# Side-chain changes in a minibinder against ribosomal RNA large subunit methyltransferase H

The target was ribosomal RNA large subunit methyltransferase H.

Target sequence: MHLMLLAVGKTDSRHIEELTKLYADRLGHYLPFTLQIIPDIRRSSKLSPELQKQAEGVEILRLVAPTDRLVLFDERGRELSSKAFASYIERVMVSGERRMIFVIGGPYGFSDEVYARANDRVSLSQMTFSHQMVRLFAVEQLYRAQTILRGEPYHHE

Starting binder: GFEELRQMHLEVIEAYIAQLKAEGGDSERNLKQLYELREAVRNAETKDELMEFAEVLKMFIRGLPAPEEVMKAFERLMKALQ

Predicted complex (target, then binder):
């Protein structure tokens, strides 16, 4: 199964970008993984939040095939332990699905069309984090899930 | 120049609006969003704003296929903004 993470917006910190790449590279040793950045729309008083969400949603859905498992990282999604998250991913892998796509939305959240297409919603935390940090945490949790499924020690890295 | 870039944006947006109207169906939300984008382009004051609006337009055009004529005009616009 191919894992994909779509993230709306650029990383402004070189350090966060480097850490995200480190975990993305580690994750890539377990299975095919793609991190794709959707360019963010500059926050401007001249474009409504609704226009920005809709444009982002159109781009997200263009990248999603009908057979893809689409999972939103959403603060109102299911809260899962790392073990439960690993088990969730394993169930999708065993079902024979070819691609599983996780999405981190822009600052205004997701359009109605993205929610309607989504297969599931998962919360990384009830606490608020910067968009860049959420991206790093998402990749680290995906990597951690793979170490759990393979019975590998991660705490020593 | 700036006014030429503005007119290139408007030409692409107007052609896209016309296409969506001709196709019918569930286009109302996308038409509403393109009307807002058109107004923003009309009121743009800087090249940076026009560049921002072109990125929004790109997202719509890539996700909502347009006729070859619209795509060619859009490609010319993208080159002009480099």
């Amino acid at each position: 199964m191919h894992l994909m993470l779509l993230a709306v917006g650029k990383t402004d910190s070189r350090h966060i970008e480097e850490l995200t790449k480190l975990y993305a590279d580690r994750l890539g040793h377990y299975l095919p993984f793609t991190l794709q950045i959707i360019p963010d729309i500059r926050r401007s008083s001249k474009l409504s939040p609704e226009l920005q969400k809709q444009a982002e949603g159109v781009e997200i859905l263009r990248l999603v095939a009908p057979t893809d498992r689409l999972v939103l990282f959403d603060e109102r999604g299911r809260e899962l332990s790392s073990k439960a998250f690993a088990s969730y991913i394993e169930r999708v892998m065993v079902s024979g699905e070819r691609r599983m796509i996780f999405v981190i939305g822009g600052p205004y959240g997701f359009s109605d069309e993205v929610y309607a297409r989504a297969n599931d919603r998962v919360s990384l935390s009830q606490m608020t984090f910067s968009h860049q940090m959420v991206r790093l945490f998402a990749v680290e949790q995906l990597y951690r899930a793979q170490t759990i499924l393979r019975g590998e020690p991660y705490h020593h890295e | 120049g700036f006014e030429e870039l503005r007119q290139m944006h408007l030409e692409v947006i107007e052609a896209y609006i016309a296409q969506l109207k001709a196709e019918g169906g569930d286009s109302e939300r996308n038409l509403k969003q393109l009307y807002e984008l058109r107004e923003a382009v009309r009121n743009a004051e800087t090249k940076d704003e026009l560049m921002e609006f072109a990125e929004v337009l790109k997202m719509f055009i890539r996700g909502l296929p347009a006729p070859e004529e619209v795509m060619k005009a859009f490609e010319r616009l993208m080159k002009a903004l480099q």

All structures here were predicted, and every binding outcome was computed from them rather than measured.

## Candidate 1: Glu49 to Asp and Met59 to Ile

Swapping in Asp49 and Ile59 left predicted binding about equal to that of the starting design, which remained the parent, the best design so far and the basis for the next candidate. Both positions lay on the binder's third helix. Asp49, shorter than Glu, still touched target Lys46 but lost the salt bridge to it. Ile59 kept methionine's contacts with target Ile41, Ala55 and Glu59 and added Val58, while binder Gln33 gained a hydrogen bond to target Gln54. Gains and losses may have cancelled, or each may have mattered little.

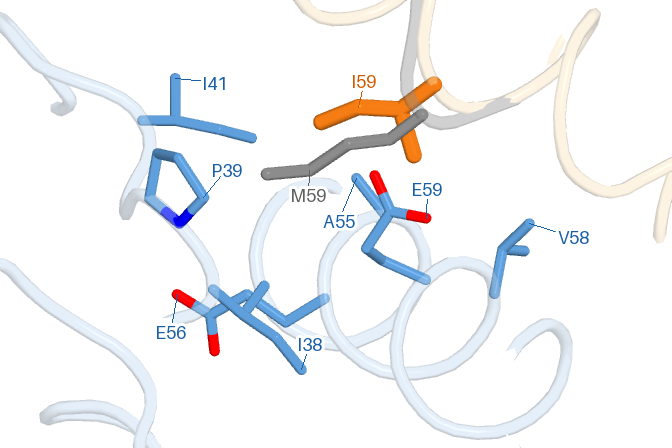
Met59 to Ile, with the old side chain in gray, the new one in orange, and target residues including Ile41, Ala55, Val58 and Glu59 in blue. Here and below, any dashes link polar atoms that lie close in one sampled model; the text counts only contacts that most of the models share.

## Candidate 2: Met59 to Tyr

With Met59 changed to Tyr, the binder ranked alongside the parent in predicted binding. Tyrosine lay against the same target residues, Ile41, Ala55 and Glu59, and formed a hydrogen bond to the backbone of target Pro39. The site apparently had room for a ring, but the extra bond brought no clear benefit, perhaps because it merely replaced bonds to water. The change was not kept.

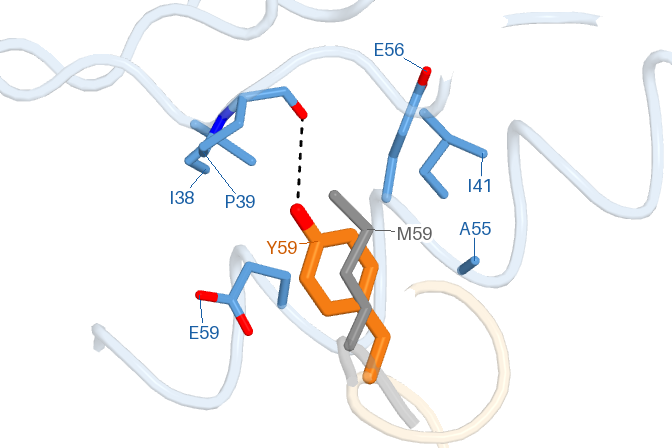
Met59 to Tyr beside target Pro39, Ile41, Ala55 and Glu59.

## Candidate 3: Val56 to Thr

The Val56 to Thr variant was predicted to bind less strongly than the parent and was set aside. Val56, on the third helix, had nestled against target Ile41 and Leu51. The variant could not be placed reliably on the target, so its contacts were unknown. Threonine has nearly the shape of valine, with a hydroxyl replacing a methyl group, which suggested that this greasy patch tolerated polarity poorly.

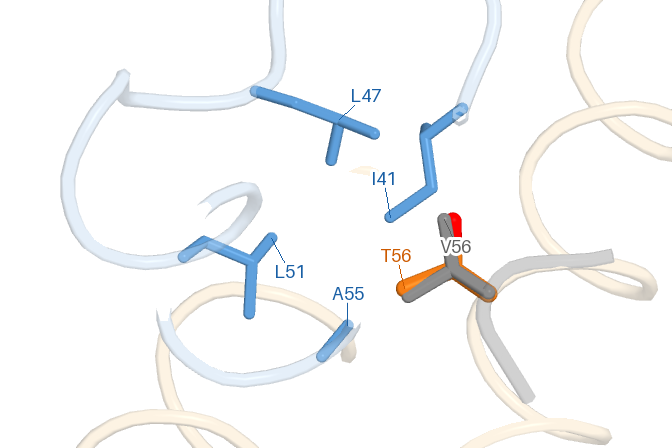
Val56 to Thr among target Ile41, Leu47, Leu51 and Ala55.

## Candidate 4: Glu45 to Leu and Asp48 to Pro

With Leu45 and Pro48 swapped in, the binder ended up with about the parent's computed affinity, and neither was kept. Glu45, in the loop before the third helix, had formed a salt bridge with target Lys46, which leucine only grazed. Binder position 48 made no lasting target contact as Asp or Pro.

Elsewhere, binder Asn30 and Gln33 gained hydrogen bonds to target Gln54 and the Leu51 backbone, respectively, while binder Glu52, Phe53 and Phe60 each lost some packing. The loop's salt bridge seemed dispensable in this setting.

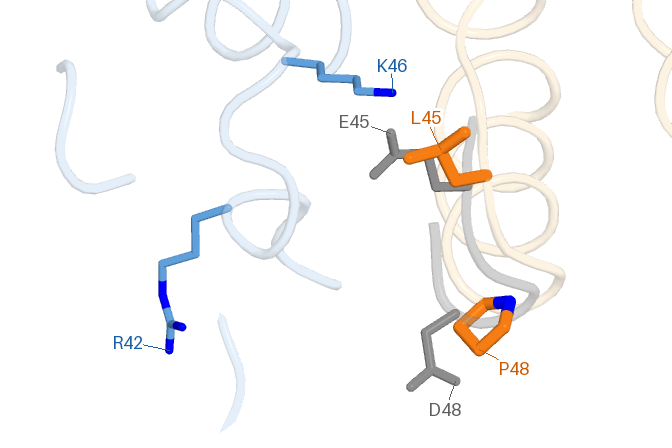
Glu45 to Leu and Asp48 to Pro, with target Arg42 and Lys46.

## Candidate 5: Gln33 to Ile, Glu36 to Arg and Phe53 to Tyr

The predicted effect of Ile33, Arg36 and Tyr53 on binding was negative, so the parent stood. On the binder's second helix, Gln33 had rested against target Leu51 and Gln54, while Glu36 had touched Leu51 and hydrogen-bonded to the side chain and backbone of target Ser48. Phe53, on the third helix, had met target Lys46 and Leu47.

No dependable arrangement emerged for the variant. Arginine cannot accept hydrogen bonds as glutamate does, so losing the hold on Ser48 was a plausible cause, although either of the other changes could have contributed.

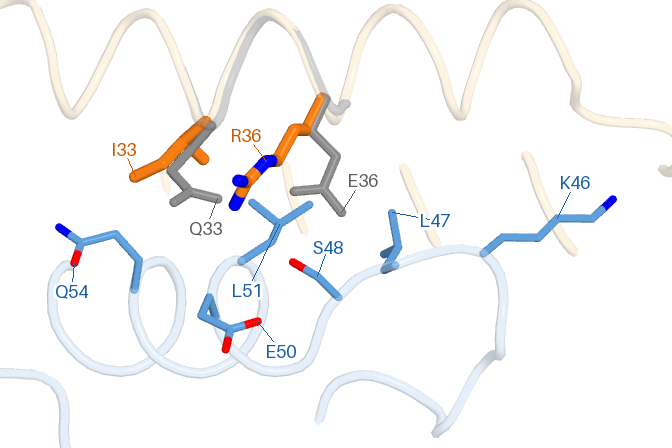
Glu36 to Arg and Gln33 to Ile, laid onto the parent's pose near target Ser48, Glu50, Leu51 and Gln54.

## Candidate 6: Glu45 to Arg and Val56 to Ile

For Arg45 with Ile56, the predicted outcome was a loss of affinity, and the pair was dropped. The modelled complex was too uncertain to read. Arginine put a positive charge where glutamate had paired with target Lys46, and isoleucine added bulk where valine had fitted against target Ile41 and Leu51. Repulsion, crowding or both could have been responsible.

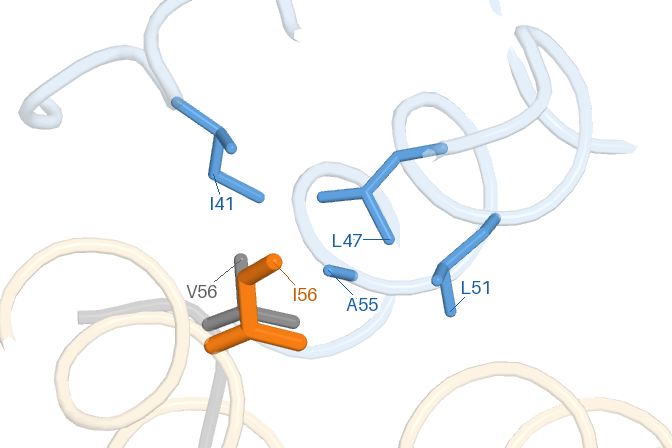
Val56 to Ile with target Ile41, Leu47, Leu51 and Ala55.

## Candidate 7: Asp48 to Gln

Swapping in Gln for Asp48 left an about equally good binder in the prediction, and the parent was retained. Neither side chain, early in the third helix, engaged the target consistently. Binder Phe60 lost contact with target Val58 at no evident cost. As in candidate 4, this parent seemed indifferent to the charge at position 48.

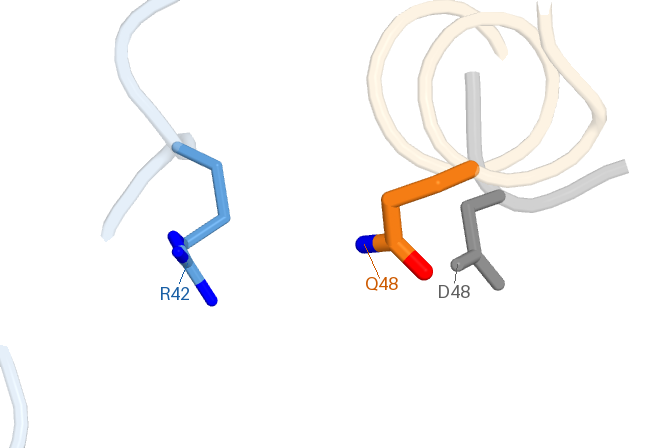
Asp48 to Gln, shown with target Arg42.

## Candidate 8: Glu49 to Trp and Val56 to Leu

With Trp49 and Leu56, the binder ranked below the parent in predicted binding and was not carried forward. Its position on the target was unresolved. Tryptophan could not replace Glu49's salt bridge to target Lys46, and leucine presented a longer, differently branched shape to target Ile41 and Leu51.

Thr, Ile and Leu at binder position 56 had now all appeared in lower-ranked candidates. This suggested a snug site suited to valine, though only Thr had been tested alone.

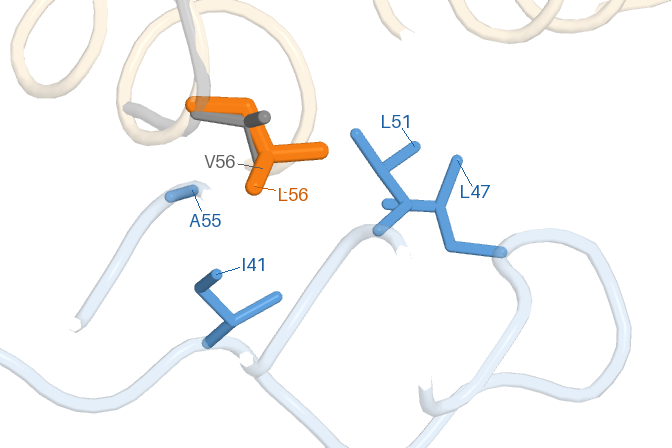
Val56 to Leu, laid onto the parent's pose among target Ile41, Leu47, Leu51 and Ala55.

## Candidate 9: Arg29 to Asn and Glu52 to Ser

The variant carrying Asn29 and Ser52 was predicted to bind more strongly and became the new parent. Arg29, on the second helix, had formed a salt bridge with target Glu113 and both touched and hydrogen-bonded to target Gln54. The shorter Asn29 hydrogen-bonded to Glu113. On the third helix, Glu52 had leaned on target Ile41, Arg42 and Ser44, whereas serine only brushed the first two.

Binder Asn30 now bonded to Gln54, and binder Gln33 reached target Glu50 and bonded to the Leu51 backbone. Removing the long arginine may have let the second helix settle better, but the two changes were not tested separately.

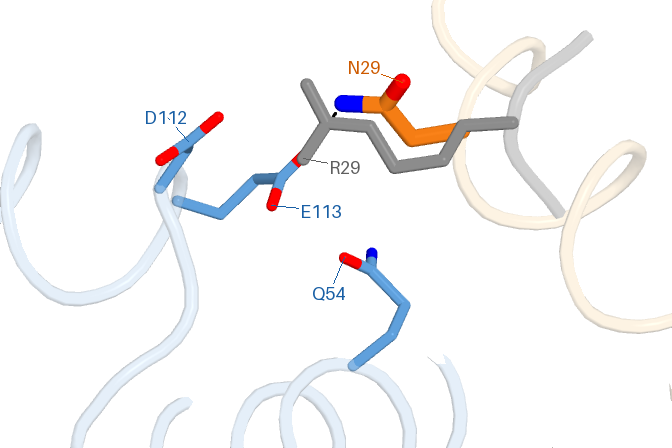
Arg29 to Asn near target Gln54, Asp112 and Glu113.

## Candidate 10: Asn43 to Tyr and Phe60 to Asn

Once Tyr43 and Asn60 were swapped in, the binder ended up far weaker in the prediction, and both were discarded. Asn43, on the second helix, had touched target Lys46. Phe60, on the third, had covered Leu51, Gln54, Ala55 and Val58 along a target helix. The variant had no trustworthy placement. A small polar amide would be a poor substitute for that broad ring, although the bulkier Tyr43 may also have hurt.

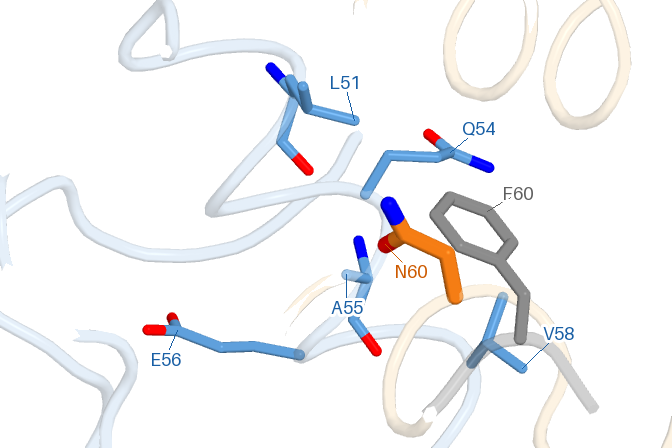
Phe60 to Asn, laid onto the parent's pose beside target Leu51, Gln54, Ala55 and Val58.

## Candidate 11: Glu45 to Gln, Ser52 to Arg and Arg62 to Trp

The computed effect of Gln45, Arg52 and Trp62 on binding was strongly negative, and the parent stayed. The new contacts could not be established. The changes removed the charges behind the salt bridges from binder Glu45 to target Lys46 and from binder Arg62 to target Glu59, and put a positive side chain near target Arg42. Binder Arg62 had also lain against the target's own Arg62, but any relief from that repulsion was apparently outweighed. No single change could be blamed.

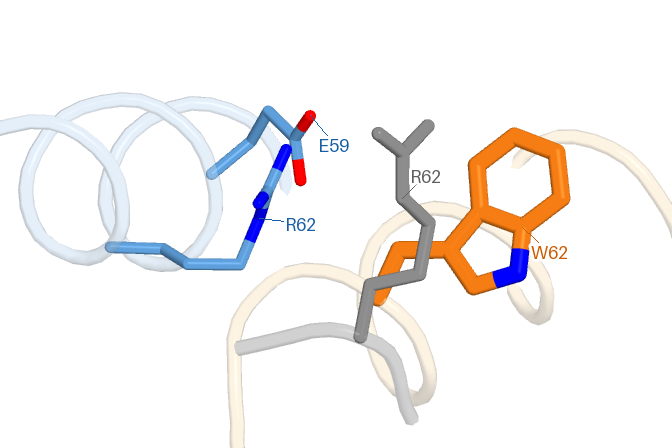
Binder Arg62 to Trp, laid onto the parent's pose by target Glu59 and Arg62.

## Candidate 12: Ala40 to Leu

For Ala40 to Leu, the predicted outcome was a large gain of affinity, making this the new parent. Both side chains, on the second helix, touched target Lys46, so the contact differences lay elsewhere. Target Arg42 gained a salt bridge with binder Asp48, packing from binder Met51 and a hydrogen bond from binder Ser52 to its backbone. Binder Asn43 lost contact with Lys46.

Here the credit belonged to a single change. Leucine may have covered the hydrocarbon stem of Lys46 more fully and helped seat the surrounding target loop against the binder.

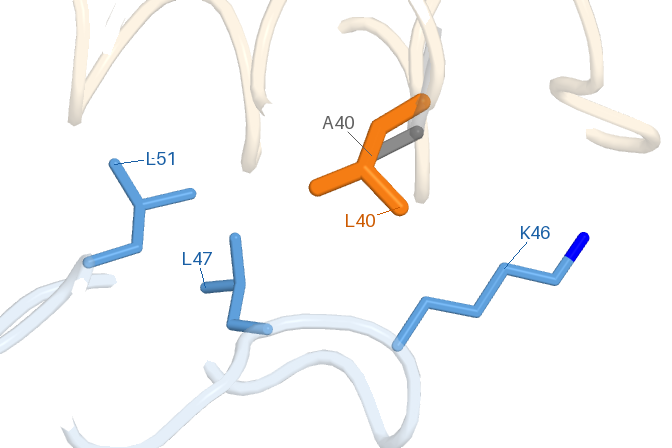
Ala40 to Leu beside target Lys46, Leu47 and Leu51.

## Candidate 13: Phe60 to Met

Swapping in Met for Phe60 left a far weaker predicted binder, so phenylalanine stayed. The ring had spanned target Leu51, Gln54, Ala55 and Val58, and without it no convincing bound arrangement was found. Methionine is hydrophobic too, but narrow and flexible. Together with candidate 10, this suggested that the site needed a broad, rigid surface as well as greasiness.

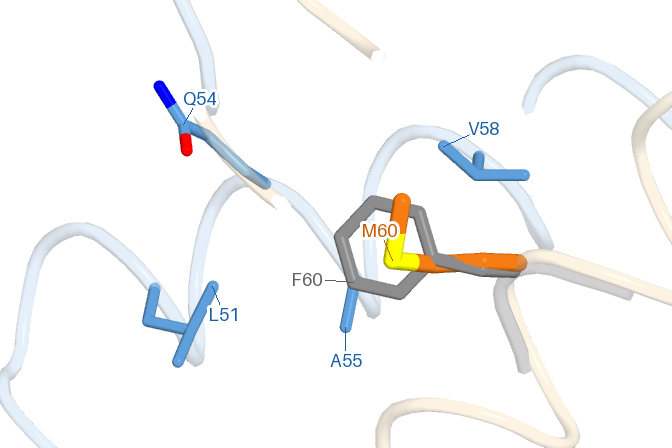
Phe60 to Met with target Leu51, Gln54, Ala55 and Val58.

## Candidate 14: Ser27 to Asn, Ser52 to Glu and Met59 to Ile

With Asn27, Glu52 and Ile59, the binder ranked above the parent in predicted binding and replaced it. Position 27, in a binder loop, had no persistent target contact before or after. Glu52 traded serine's bond to the target Arg42 backbone for hydrogen bonds to the side chain and backbone of target Ser44, plus contact with Arg43 and Leu47. Ile59 kept target Ile41 and Ala55 and exchanged Glu56 and Glu59 for the nonpolar Val58. Binder Asp48 and Met51 let go of target Arg42, and binder Arg62 lost its packing against target Glu59 while keeping the salt bridge.

Glu52 had been removed in an earlier improvement, and Ile59 had appeared in a neutral candidate, so their value may have depended on the residues around them.

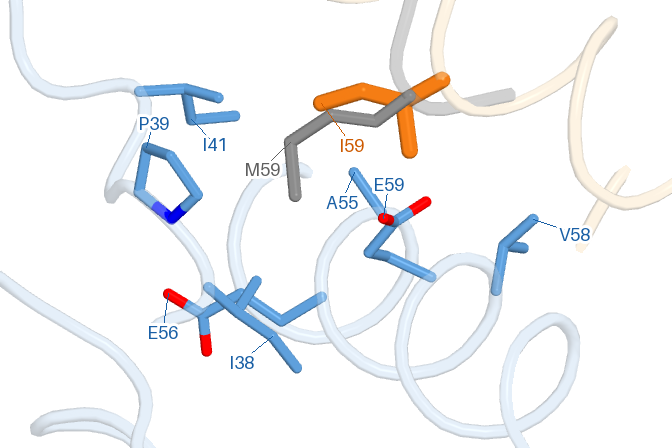
Met59 to Ile among target Ile41, Ala55, Glu56, Val58 and Glu59.

## Candidate 15: Ile59 to Leu

The Ile59 to Leu variant was expected to bind less strongly than the parent and was not kept. Leucine retained target Ala55 and reached Glu59, but lost Ile41 and Val58. Because the two side chains are isomers, the result pointed to shape: isoleucine's branch near the backbone seemed to meet those hydrophobic neighbours better.

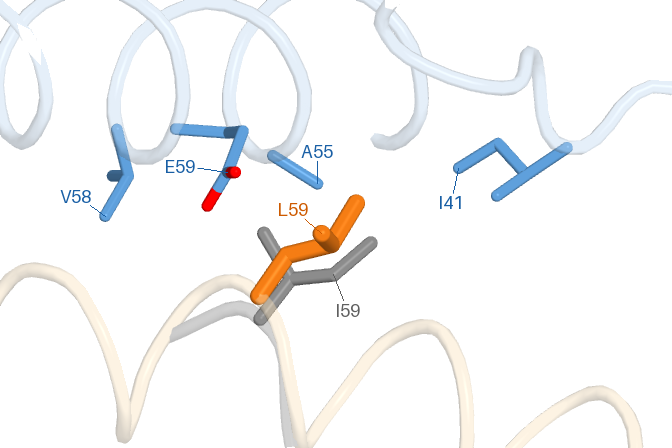
Ile59 to Leu with target Ile41, Ala55, Val58 and Glu59.

## Candidate 16: Leu34 to Val, Arg42 to Lys and Ile59 to Met

With Val34, Lys42 and Met59 swapped in, the binder ended up with lower computed affinity, and the parent held. Positions 34 and 42, on the binder's second helix, made no sustained target contact in either form. Methionine kept target Ile41 and Ala55 but gave up Val58 for Glu56 and Glu59. Binder Glu52 also lost its contact with target Arg43 and its bond to the Ser44 backbone. This fitted a preference for Ile59 in this parent, although the other changes could have acted through the binder's own fold.

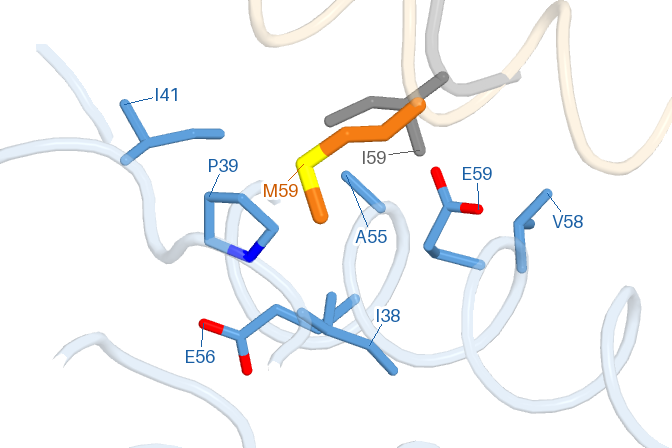
Ile59 to Met near target Ile41, Ala55, Glu56, Val58 and Glu59.

## The final design and what the predictions favored

Candidate 14 was the best design overall, with predicted binding far better than the start's. It carried Ser27 to Asn, Arg29 to Asn, Ala40 to Leu and Met59 to Ile, with position 52 back at its original Glu.

Final binder: GFEELRQMHLEVIEAYIAQLKAEGGDNENNLKQLYELRELVRNAETKDELMEFAEVLKIFIRGLPAPEEVMKAFERLMKALQ

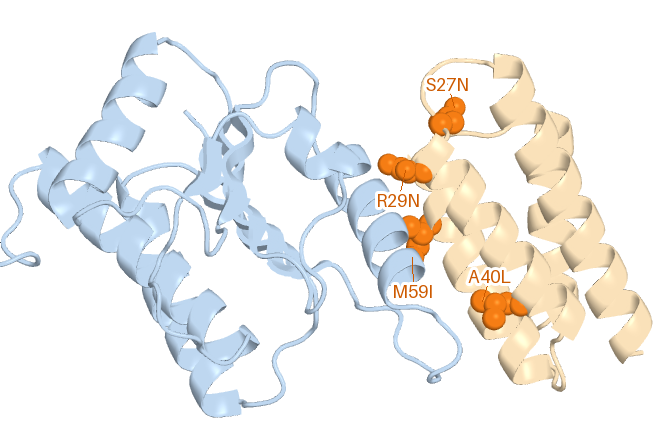
The whole final complex, with the target in pale blue, the binder in pale orange and the side chains that differ from the start as orange spheres.

The predictions favored a closely fitted hydrophobic centre on the binder's third helix. Compact Val56 met target Ile41, Leu47 and Leu51, while aromatic Phe60 spanned the target helix from Leu51 to Val58. Position 59 was tolerant early on, but in the final setting it favored Ile against target Ile41, Ala55 and Val58. Binder Phe53 and Leu40 lay against the target loop at Lys46, and enlarging Ala40 to Leu was the only single change to bring a large predicted gain.

Around this centre, the favored design used hydrogen-bonding side chains: binder Asn29 with target Asp112 and Glu113, Asn30 with target Gln54, Gln33 with the target Leu51 backbone, Glu36 with target Ser48, and Glu52 with target Ser44. Binder Glu45 and Glu49 paired with target Lys46, and binder Arg62 with target Glu59. None of these polar residues was changed alone, and each Lys46 salt bridge was lost in a candidate that ranked level with its parent.

The predictions argued most directly against polarity at binder position 56, losing the ring at 60 and replacing Ile59 with Leu. Less certainly, because the changes came in groups, they also disfavored extra bulk at 56, Trp at 49 or 62, and Arg at 36, 45 or 52 near the target's positively charged loop.